# A nanobody against a putative thioesterase from Eubacteriales

A phenylalanine on a helix marked the site on this target, a putative thioesterase from Eubacteriales, with nonpolar side chains and several glutamates nearby. All structures and shifts in binding described here were computed, and none was checked by experiment.

Target sequence: MSKWYHEKHIVEFNECDPSKTVYNSKYFVWFENSRFAIAEQVQLSSYVEKIAREQGDSIIFPVLEAECKFLLPIPMGTHLILRTKLEKPKAAKLVFKHIATGEFDGKEYAVATTTVGVLSAKNGLHMSLDDNFKKLINDYLES

Starting nanobody: QVQLVESGGGLVQPGRSLRLSCAASGYTISFYPMAWYRQAPGKQRELVASIRSDGKTNYADSVKGRFTISRDNGKNTVYLQMNSLKPEDTAVYYCNVPFMGYWGQGTQVTVSS

Predicted structure:
């Protein structure tokens, strides 16, 4: 069961290098914005606040790995559909899959994966998610 | 080191407006999302509005059309314009840097006749 977050994006002049195609670092900004949107829908900040208040622990979500395959160069002015899904977690990692396609030409321009950890000030990098966190993610995925 | 200071709360009658401000120091807001949350007595803290670094905004259904989040990167400040206030908007309002654990002390908004 997959839940895709969708966002339209028109490639701007300031996102391109001199060849008038998108500079590779800009892909990761788009992907980060999509992850923030999903994290907001999950209500992740409220969960972090609750853990801090109830358990005295500080939870952060560092990026552990990011991979992008640049399948086709993206010209300035391209209308993109940016798709991101959060995979159902199997460990203490949040795995996001990203796809960038042309809205009108249907071309697949890039595919990417971002792996995000769960880091506790008290317990270090988590090896498994607690039940409340799993429920939070599953509620998002089933909505 | 990082500080978020909310201001602009108060007691107002239903139907009136308030503008909240969140001044940030020790942290540059221009590269990050910012959000307003609120917490009514006995309830969990809930998202009210968020604004991304690219300017895209999101709102809770209960405030859409009445509240507007904005930012002034030059002043390192985030605003929440609250129009047509209702008694159910009564809460402590906090600004927050999502996912980084930084919260202000909050500002009380009370909507009562």
């Amino acid at each position: 069961m997959s839940k895709w977050y969708h966002e339209k994006h028109i490639v701007e002049f300031n996102e391109c290098d001199p060849s008038k195609t998108v500079y590779n670092s800009k892909y990761f900004v788009w992907f980060e914005n999509s992850r923030f949107a999903i994290a907001e829908q999950v209500q992740l900040s409220s969960y972090v606040e609750k853990i801090a208040r109830e358990q005295g622990d500080s939870i952060i979500f560092p990026v552990l790995e990011a991979e992008c395959k640049f399948l086709l160069p993206i010209p300035m002015g391209t209308h993109l559909i940016l798709r991101t899904k959060l995979e159902k977690p199997k460990a203490a990692k949040l795995v996001f899959k990203h796809i960038a396609t042309g809205e009108f030409d249907g071309k697949e321009y890039a595919v990417a994966t971002t792996t995000v950890g769960v880091l506790s000030a008290k317990n270090g990098l988590h090896m498994s998610l607690d039940d409340n966190f799993k429920k939070l993610i599953n509620d998002y995925l089933e909505s | 080191q990082v500080q978020l200071v909310e201001s602009g709360g108060g007691l107002v009658q239903p139907g009136r407006s308030l503008r909240l401000s969140c001044a940030a120091s020790g942290y540059t807001i221009s590269f990050y999302p910012m959000a307003w949350y609120r917490q009514a007595p006995g309830k969990q803290r809930e998202l009210v509005a968020s604004i991304r670094s690219d300017g895209k905004t999101n709102y809770a259904d209960s405030v859409k059309g009445r509240f507007t989040i904005s930012r002034d990167n030059g002043k390192n400040t985030v605003y929440l314009q609250m129009n047509s206030l209702k008694p159910e908007d009564t809460a402590v309002y906090y600004c927050n840097v999502p996912f980084m654990g930084y919260w202000g002390q909050g500002t009380q908004v009370t909507v009562s006749s």

Numbering is sequential along each chain and follows no antibody scheme. In the starting model, the binder's P33 (CDR1) and F99 (CDR3) rested against that phenylalanine, target F36. CDR2 faced target E7 and E40, while framework residues met target E40, S45 and E49.

## CDR2 beside target E7 and N33

The first variant was R52Y+D54L, and its predicted hold on the target was looser than that of the starting design, the current lead. Binder R52 had formed a salt bridge with target E7 and leaned on target N33, while binder D54 put a like charge near that glutamate. The variant could not be placed reliably, but losing the arginine may have cost more than removing the acid could repay.

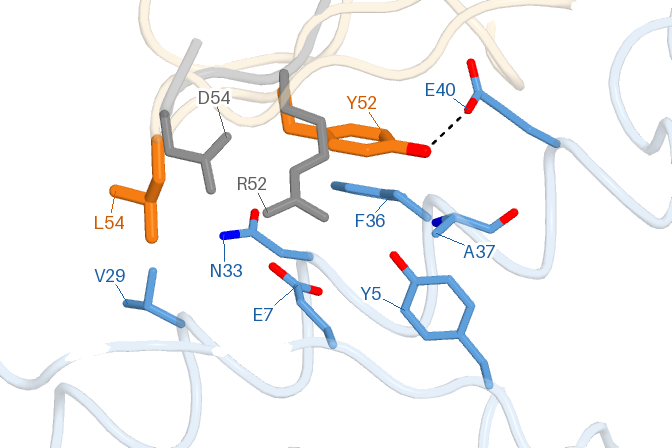
R52Y+D54L near target E7, N33 and F36, with old side chains in gray, new ones in orange and target residues in blue. In every panel, a dashed line is a polar contact in that particular model; the text counts only contacts that most of the models share.

With R52L+S53N in place, the target was predicted to be engaged less well than by the current lead. Binder S53 had only grazed target N33, and no trustworthy pose emerged for the variant. Leucine cannot form a salt bridge with target E7, which again suggested a role for binder R52 without isolating it.

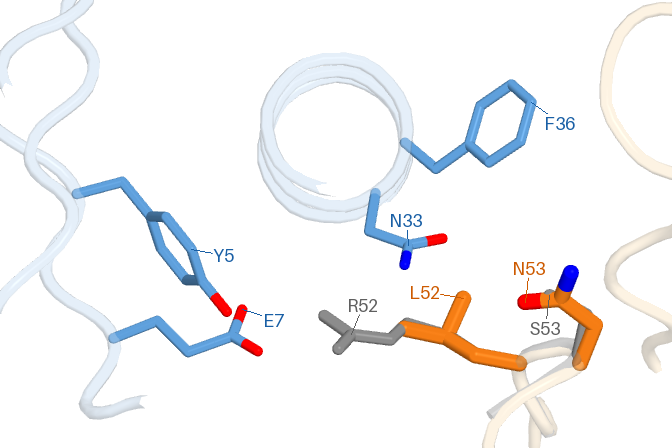
R52L+S53N laid onto the earlier design's pose, near target Y5, E7, N33 and F36.

## CDR3 and CDR1 along the helices

Under F99Y, computed affinity went down. Binder F99 had nestled against target F36, A39 and L44, with a backbone hydrogen bond to target S45. A hydroxyl can be costly to bury in such nonpolar surroundings, but the variant's placement was too uncertain to show a cause.

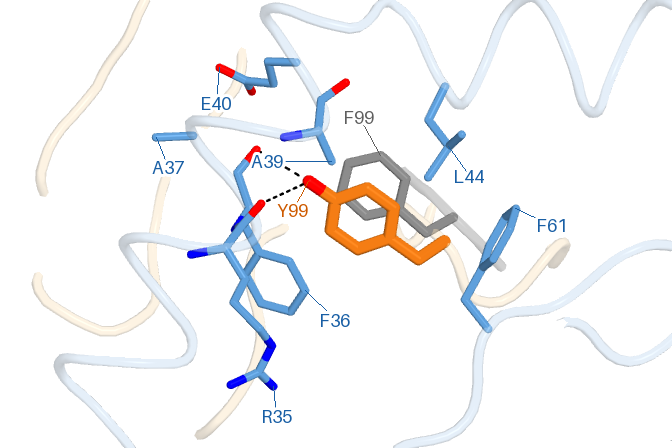
F99Y among target F36, A39, L44 and F61.

Carrying Y32K, the binder improved in predicted binding, and this variant became the current lead. In CDR1, Y32 had made no lasting contact, whereas the lysine just reached target E32. Attraction between opposite charges plausibly helped even with so light a touch.

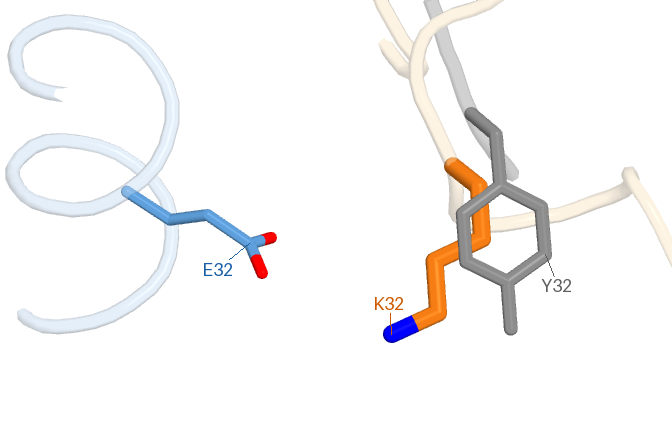
Y32K beside target E32.

The N96K variant was predicted to associate less readily than the current lead. Binder N96, in CDR3, had hydrogen-bonded to target S45. No dependable pose showed where the lysine went, though a long, charged side chain may fit poorly where a short amide had served.

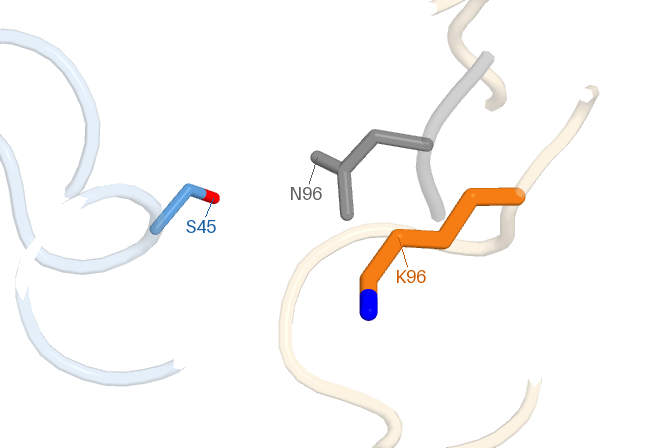
N96K beside target S45.

## The loops around target E7, F36 and E40

The next changes were R52K+N58H, and the modelled hold on the target became far looser. In CDR2, R52 had paired with target E7 and N58 had hydrogen-bonded to target E40; the new contacts could not be established. Keeping a positive charge at position 52 was apparently not enough in this pair, although either change could have been responsible.

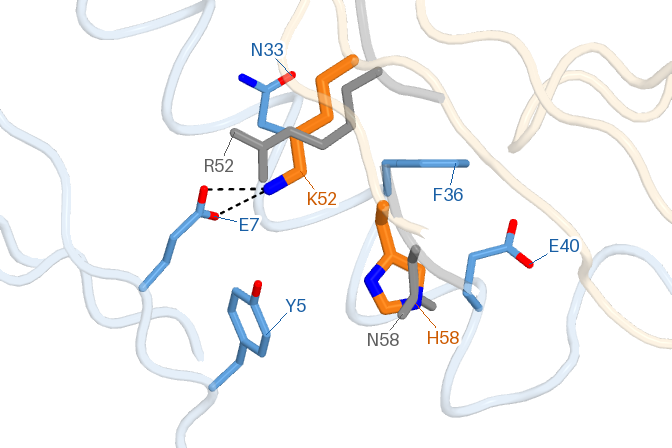
R52K+N58H near target E7, N33, F36 and E40.

With P33G+K56N in place, predicted engagement was worse than with the current lead. Binder P33 had lain against target F36, and binder K56 had made a salt bridge to target E7. The variant had no well-defined pose. Glycine lacks the ring and asparagine the charge, so both contacts may have suffered.

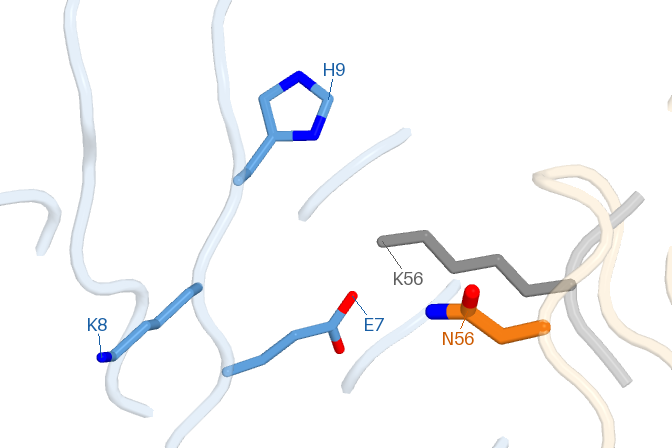
K56N near target E7, K8 and H9.

Under K56R+F99Y, computed affinity rose sharply, and both changes joined Y32K in the current lead. Binder R56 kept the salt bridge to target E7 and added a hydrogen bond to the backbone of target K8. Binder Y99 retained the phenylalanine's packing against target F36, A39, L44 and F61, and exchanged target R35 for S45. It also hydrogen-bonded to the backbone of target S45 and made a backbone-to-backbone hydrogen bond with target F61.

Elsewhere, binder K32 gained a salt bridge to target E32, and binder F31 met target V29. In the framework, Y37 shifted from target S45 to E49, and R45 lost some contacts. Since F99Y alone had fared worse in the starting design, its value may have depended on binder K32 or R56, or the arginine may have supplied the gain.

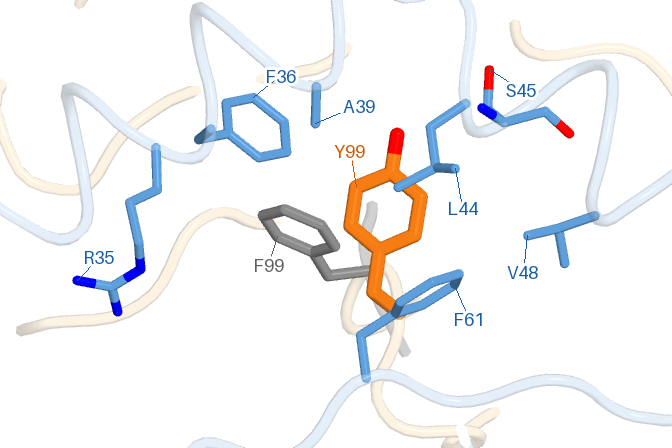
F99Y among target F36, A39, L44, S45 and F61.

Carrying Y99M, the binder was impaired in predicted binding relative to the current lead. Methionine still touched target A39, L44 and F61, but gave up the tyrosine's packing on target F36 and S45 and its hydrogen bonds. Binder F31 also left target V29, and framework contacts rearranged. Nonpolar bulk alone seemed an incomplete substitute for the ring and its hydroxyl.

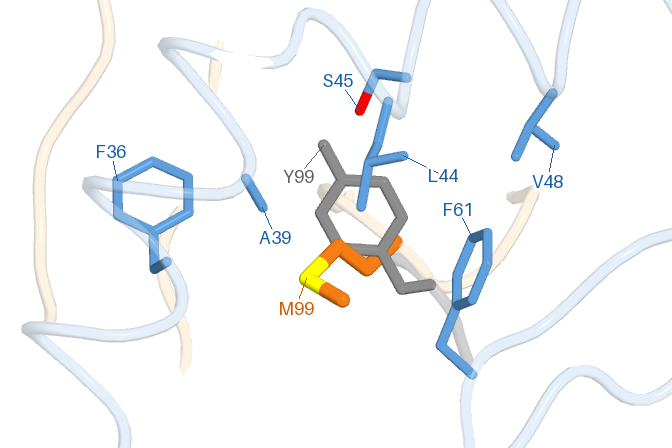
Y99M among target F36, A39, L44 and F61.

## CDR1 and CDR2 across the helical face

The F31D+S50T variant was predicted to associate more readily than the current lead, and it took over that role. Binder D31 lay against target V29 as the phenylalanine had. Binder T50, like the serine, touched target F36 and hydrogen-bonded to target E40. These unchanged contacts did not explain the gain, and neither change could be credited alone.

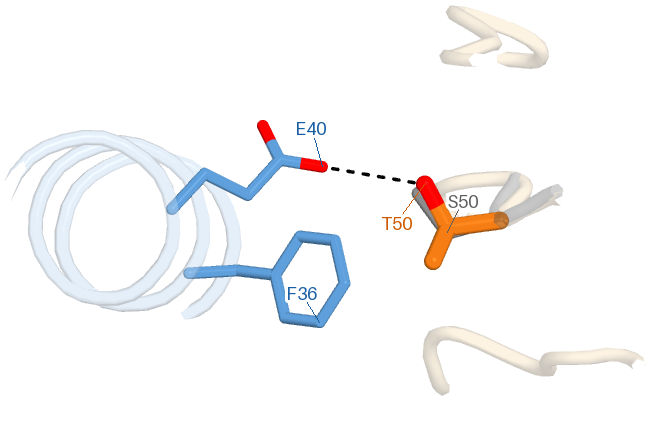
S50T beside target F36 and E40.

The changes P33Y+R56V came next, leaving the predicted hold far looser. Binder Y33 stayed on target F36 and added a hydrogen bond to target E40, but V56 lost the arginine's salt bridge to target E7. Binder K32 also lost its salt bridge, and binder T50 and R52 came away from target F36. The missing charge, crowding by the larger ring, or both could have outweighed the new bond.

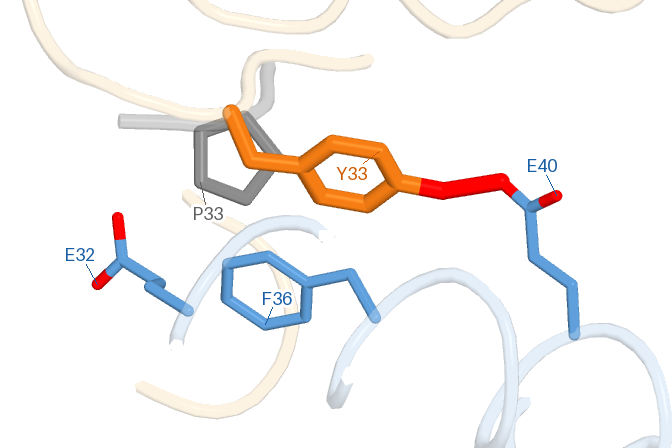
P33Y near target E32, F36 and E40.

With P33A+R56A in place, modelled engagement was far worse than with the current lead. Neither alanine kept a consistent contact, so the proline's packing on target F36 and the arginine's bridge to target E7 were both gone. Binder Y99 also lost touch with target V48. Every variant that changed positions 33 and 56 together fared poorly, leaving their separate contributions unresolved.

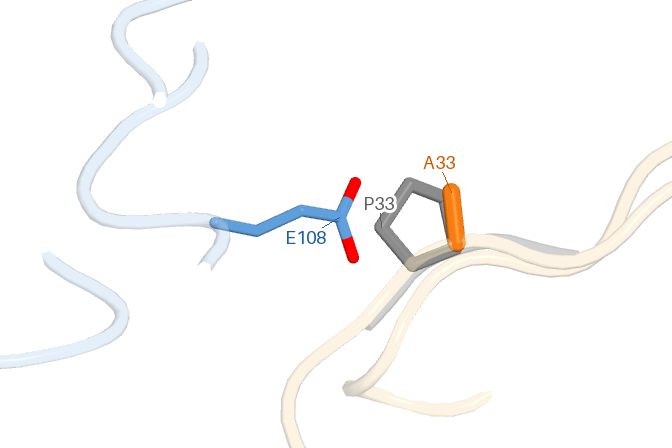
P33A, with the old binder laid onto the new pose, near target E108.

## The nonpolar patch and its polar surroundings

Under Y99N, expected affinity fell steeply. Binder Y99 had spanned target F36, A39, L44, S45, V48 and F61. The variant could not be positioned with confidence, but asparagine was probably too small and polar to cover this largely hydrophobic patch.

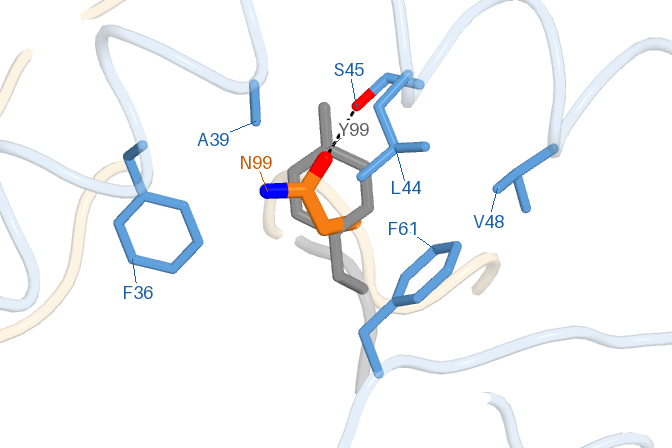
Y99N among target F36, L44, V48 and F61.

Carrying N58R, the binder was about unchanged in predicted binding, and the current lead was kept. Binder N58 had only brushed target E40, whereas the arginine formed a salt bridge with it. The cost of ordering a flexible side chain and stripping away its water may have cancelled the attraction.

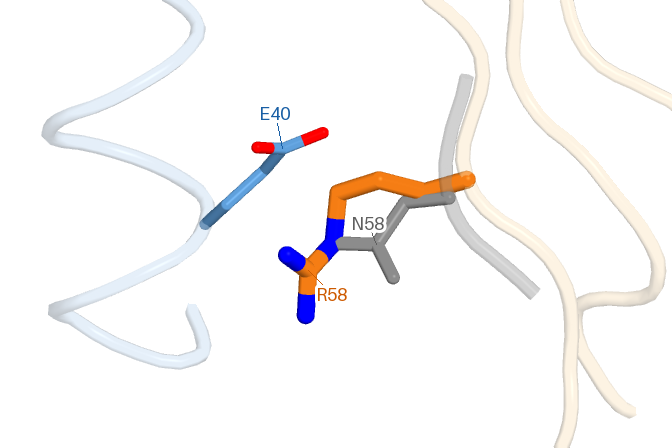
N58R beside target E40.

The R52T+Y99P variant was predicted to associate far less readily than the current lead. Binder R52 had linked target E7, N33 and F36, while binder Y99 covered the nonpolar patch. No reliable pose was found. Threonine lacks arginine's charge and reach, and proline has neither an aromatic ring nor a backbone NH, so either could have done the damage.

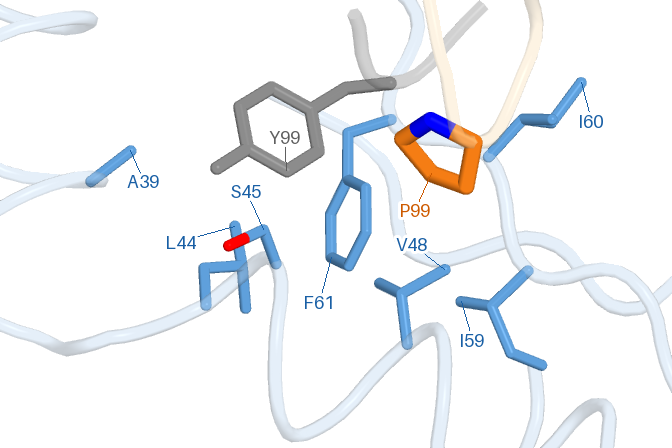
Y99P laid onto the earlier design's pose, near target L44, S45, V48 and F61.

Another variant carried D31Y+D54Q, and its computed hold was far looser. Binder Y31 still touched target V29, and Q54 replaced the like-charge approach to target E7 with a hydrogen bond to target N33. Binder R52 gained contact with target A37, and binder N58 a hydrogen bond to target E40. However, binder T50 left target F36 and binder Y99 left target V48. That lost packing may have mattered, but the contacts did not clearly account for so large a drop.

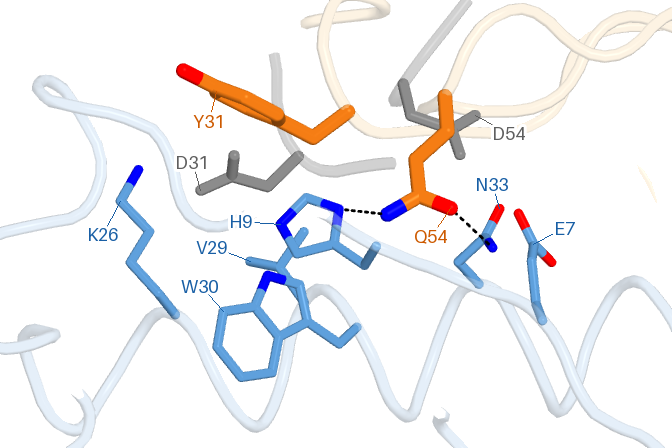
D31Y+D54Q near target E7, V29, W30 and N33.

## The whole interface

The best design carried F31D+Y32K+S50T+K56R+F99Y. Its predicted binding was far better than that of the starting nanobody, and its interface was modelled with confidence.

Final sequence: QVQLVESGGGLVQPGRSLRLSCAASGYTISDKPMAWYRQAPGKQRELVATIRSDGRTNYADSVKGRFTISRDNGKNTVYLQMNSLKPEDTAVYYCNVPYMGYWGQGTQVTVSS

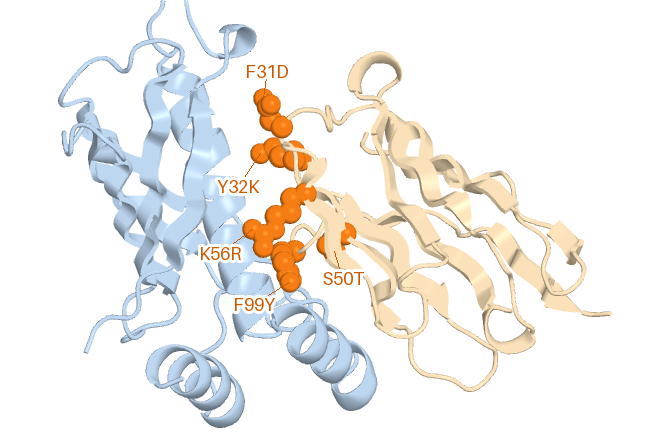
The final complex, with the target in pale blue, the binder in pale orange and side chains that differ from the start as orange spheres.

The predictions favored an aromatic side chain at binder position 99, covering target F36, A39, L44, V48 and F61. Tyrosine served there alongside binder K32 and R56, though not as a lone change to the starting design. They also favored positive side chains facing the target's glutamates: binder R52 and R56 at target E7, binder K32 at target E32, and the untested framework R45 at target E49. Binder P33 and T50 supplied compact packing against target F36, with the threonine's hydroxyl suited to target E40.

The predictions disfavored nonaromatic residues at binder position 99, lysine at 96, and paired changes that replaced R52 or removed both P33 and the charge at 56. Extra polar contacts were no guarantee: a salt bridge from position 58 brought no predicted gain, and neither variant that removed binder D54 improved, despite its like charge beside target E7.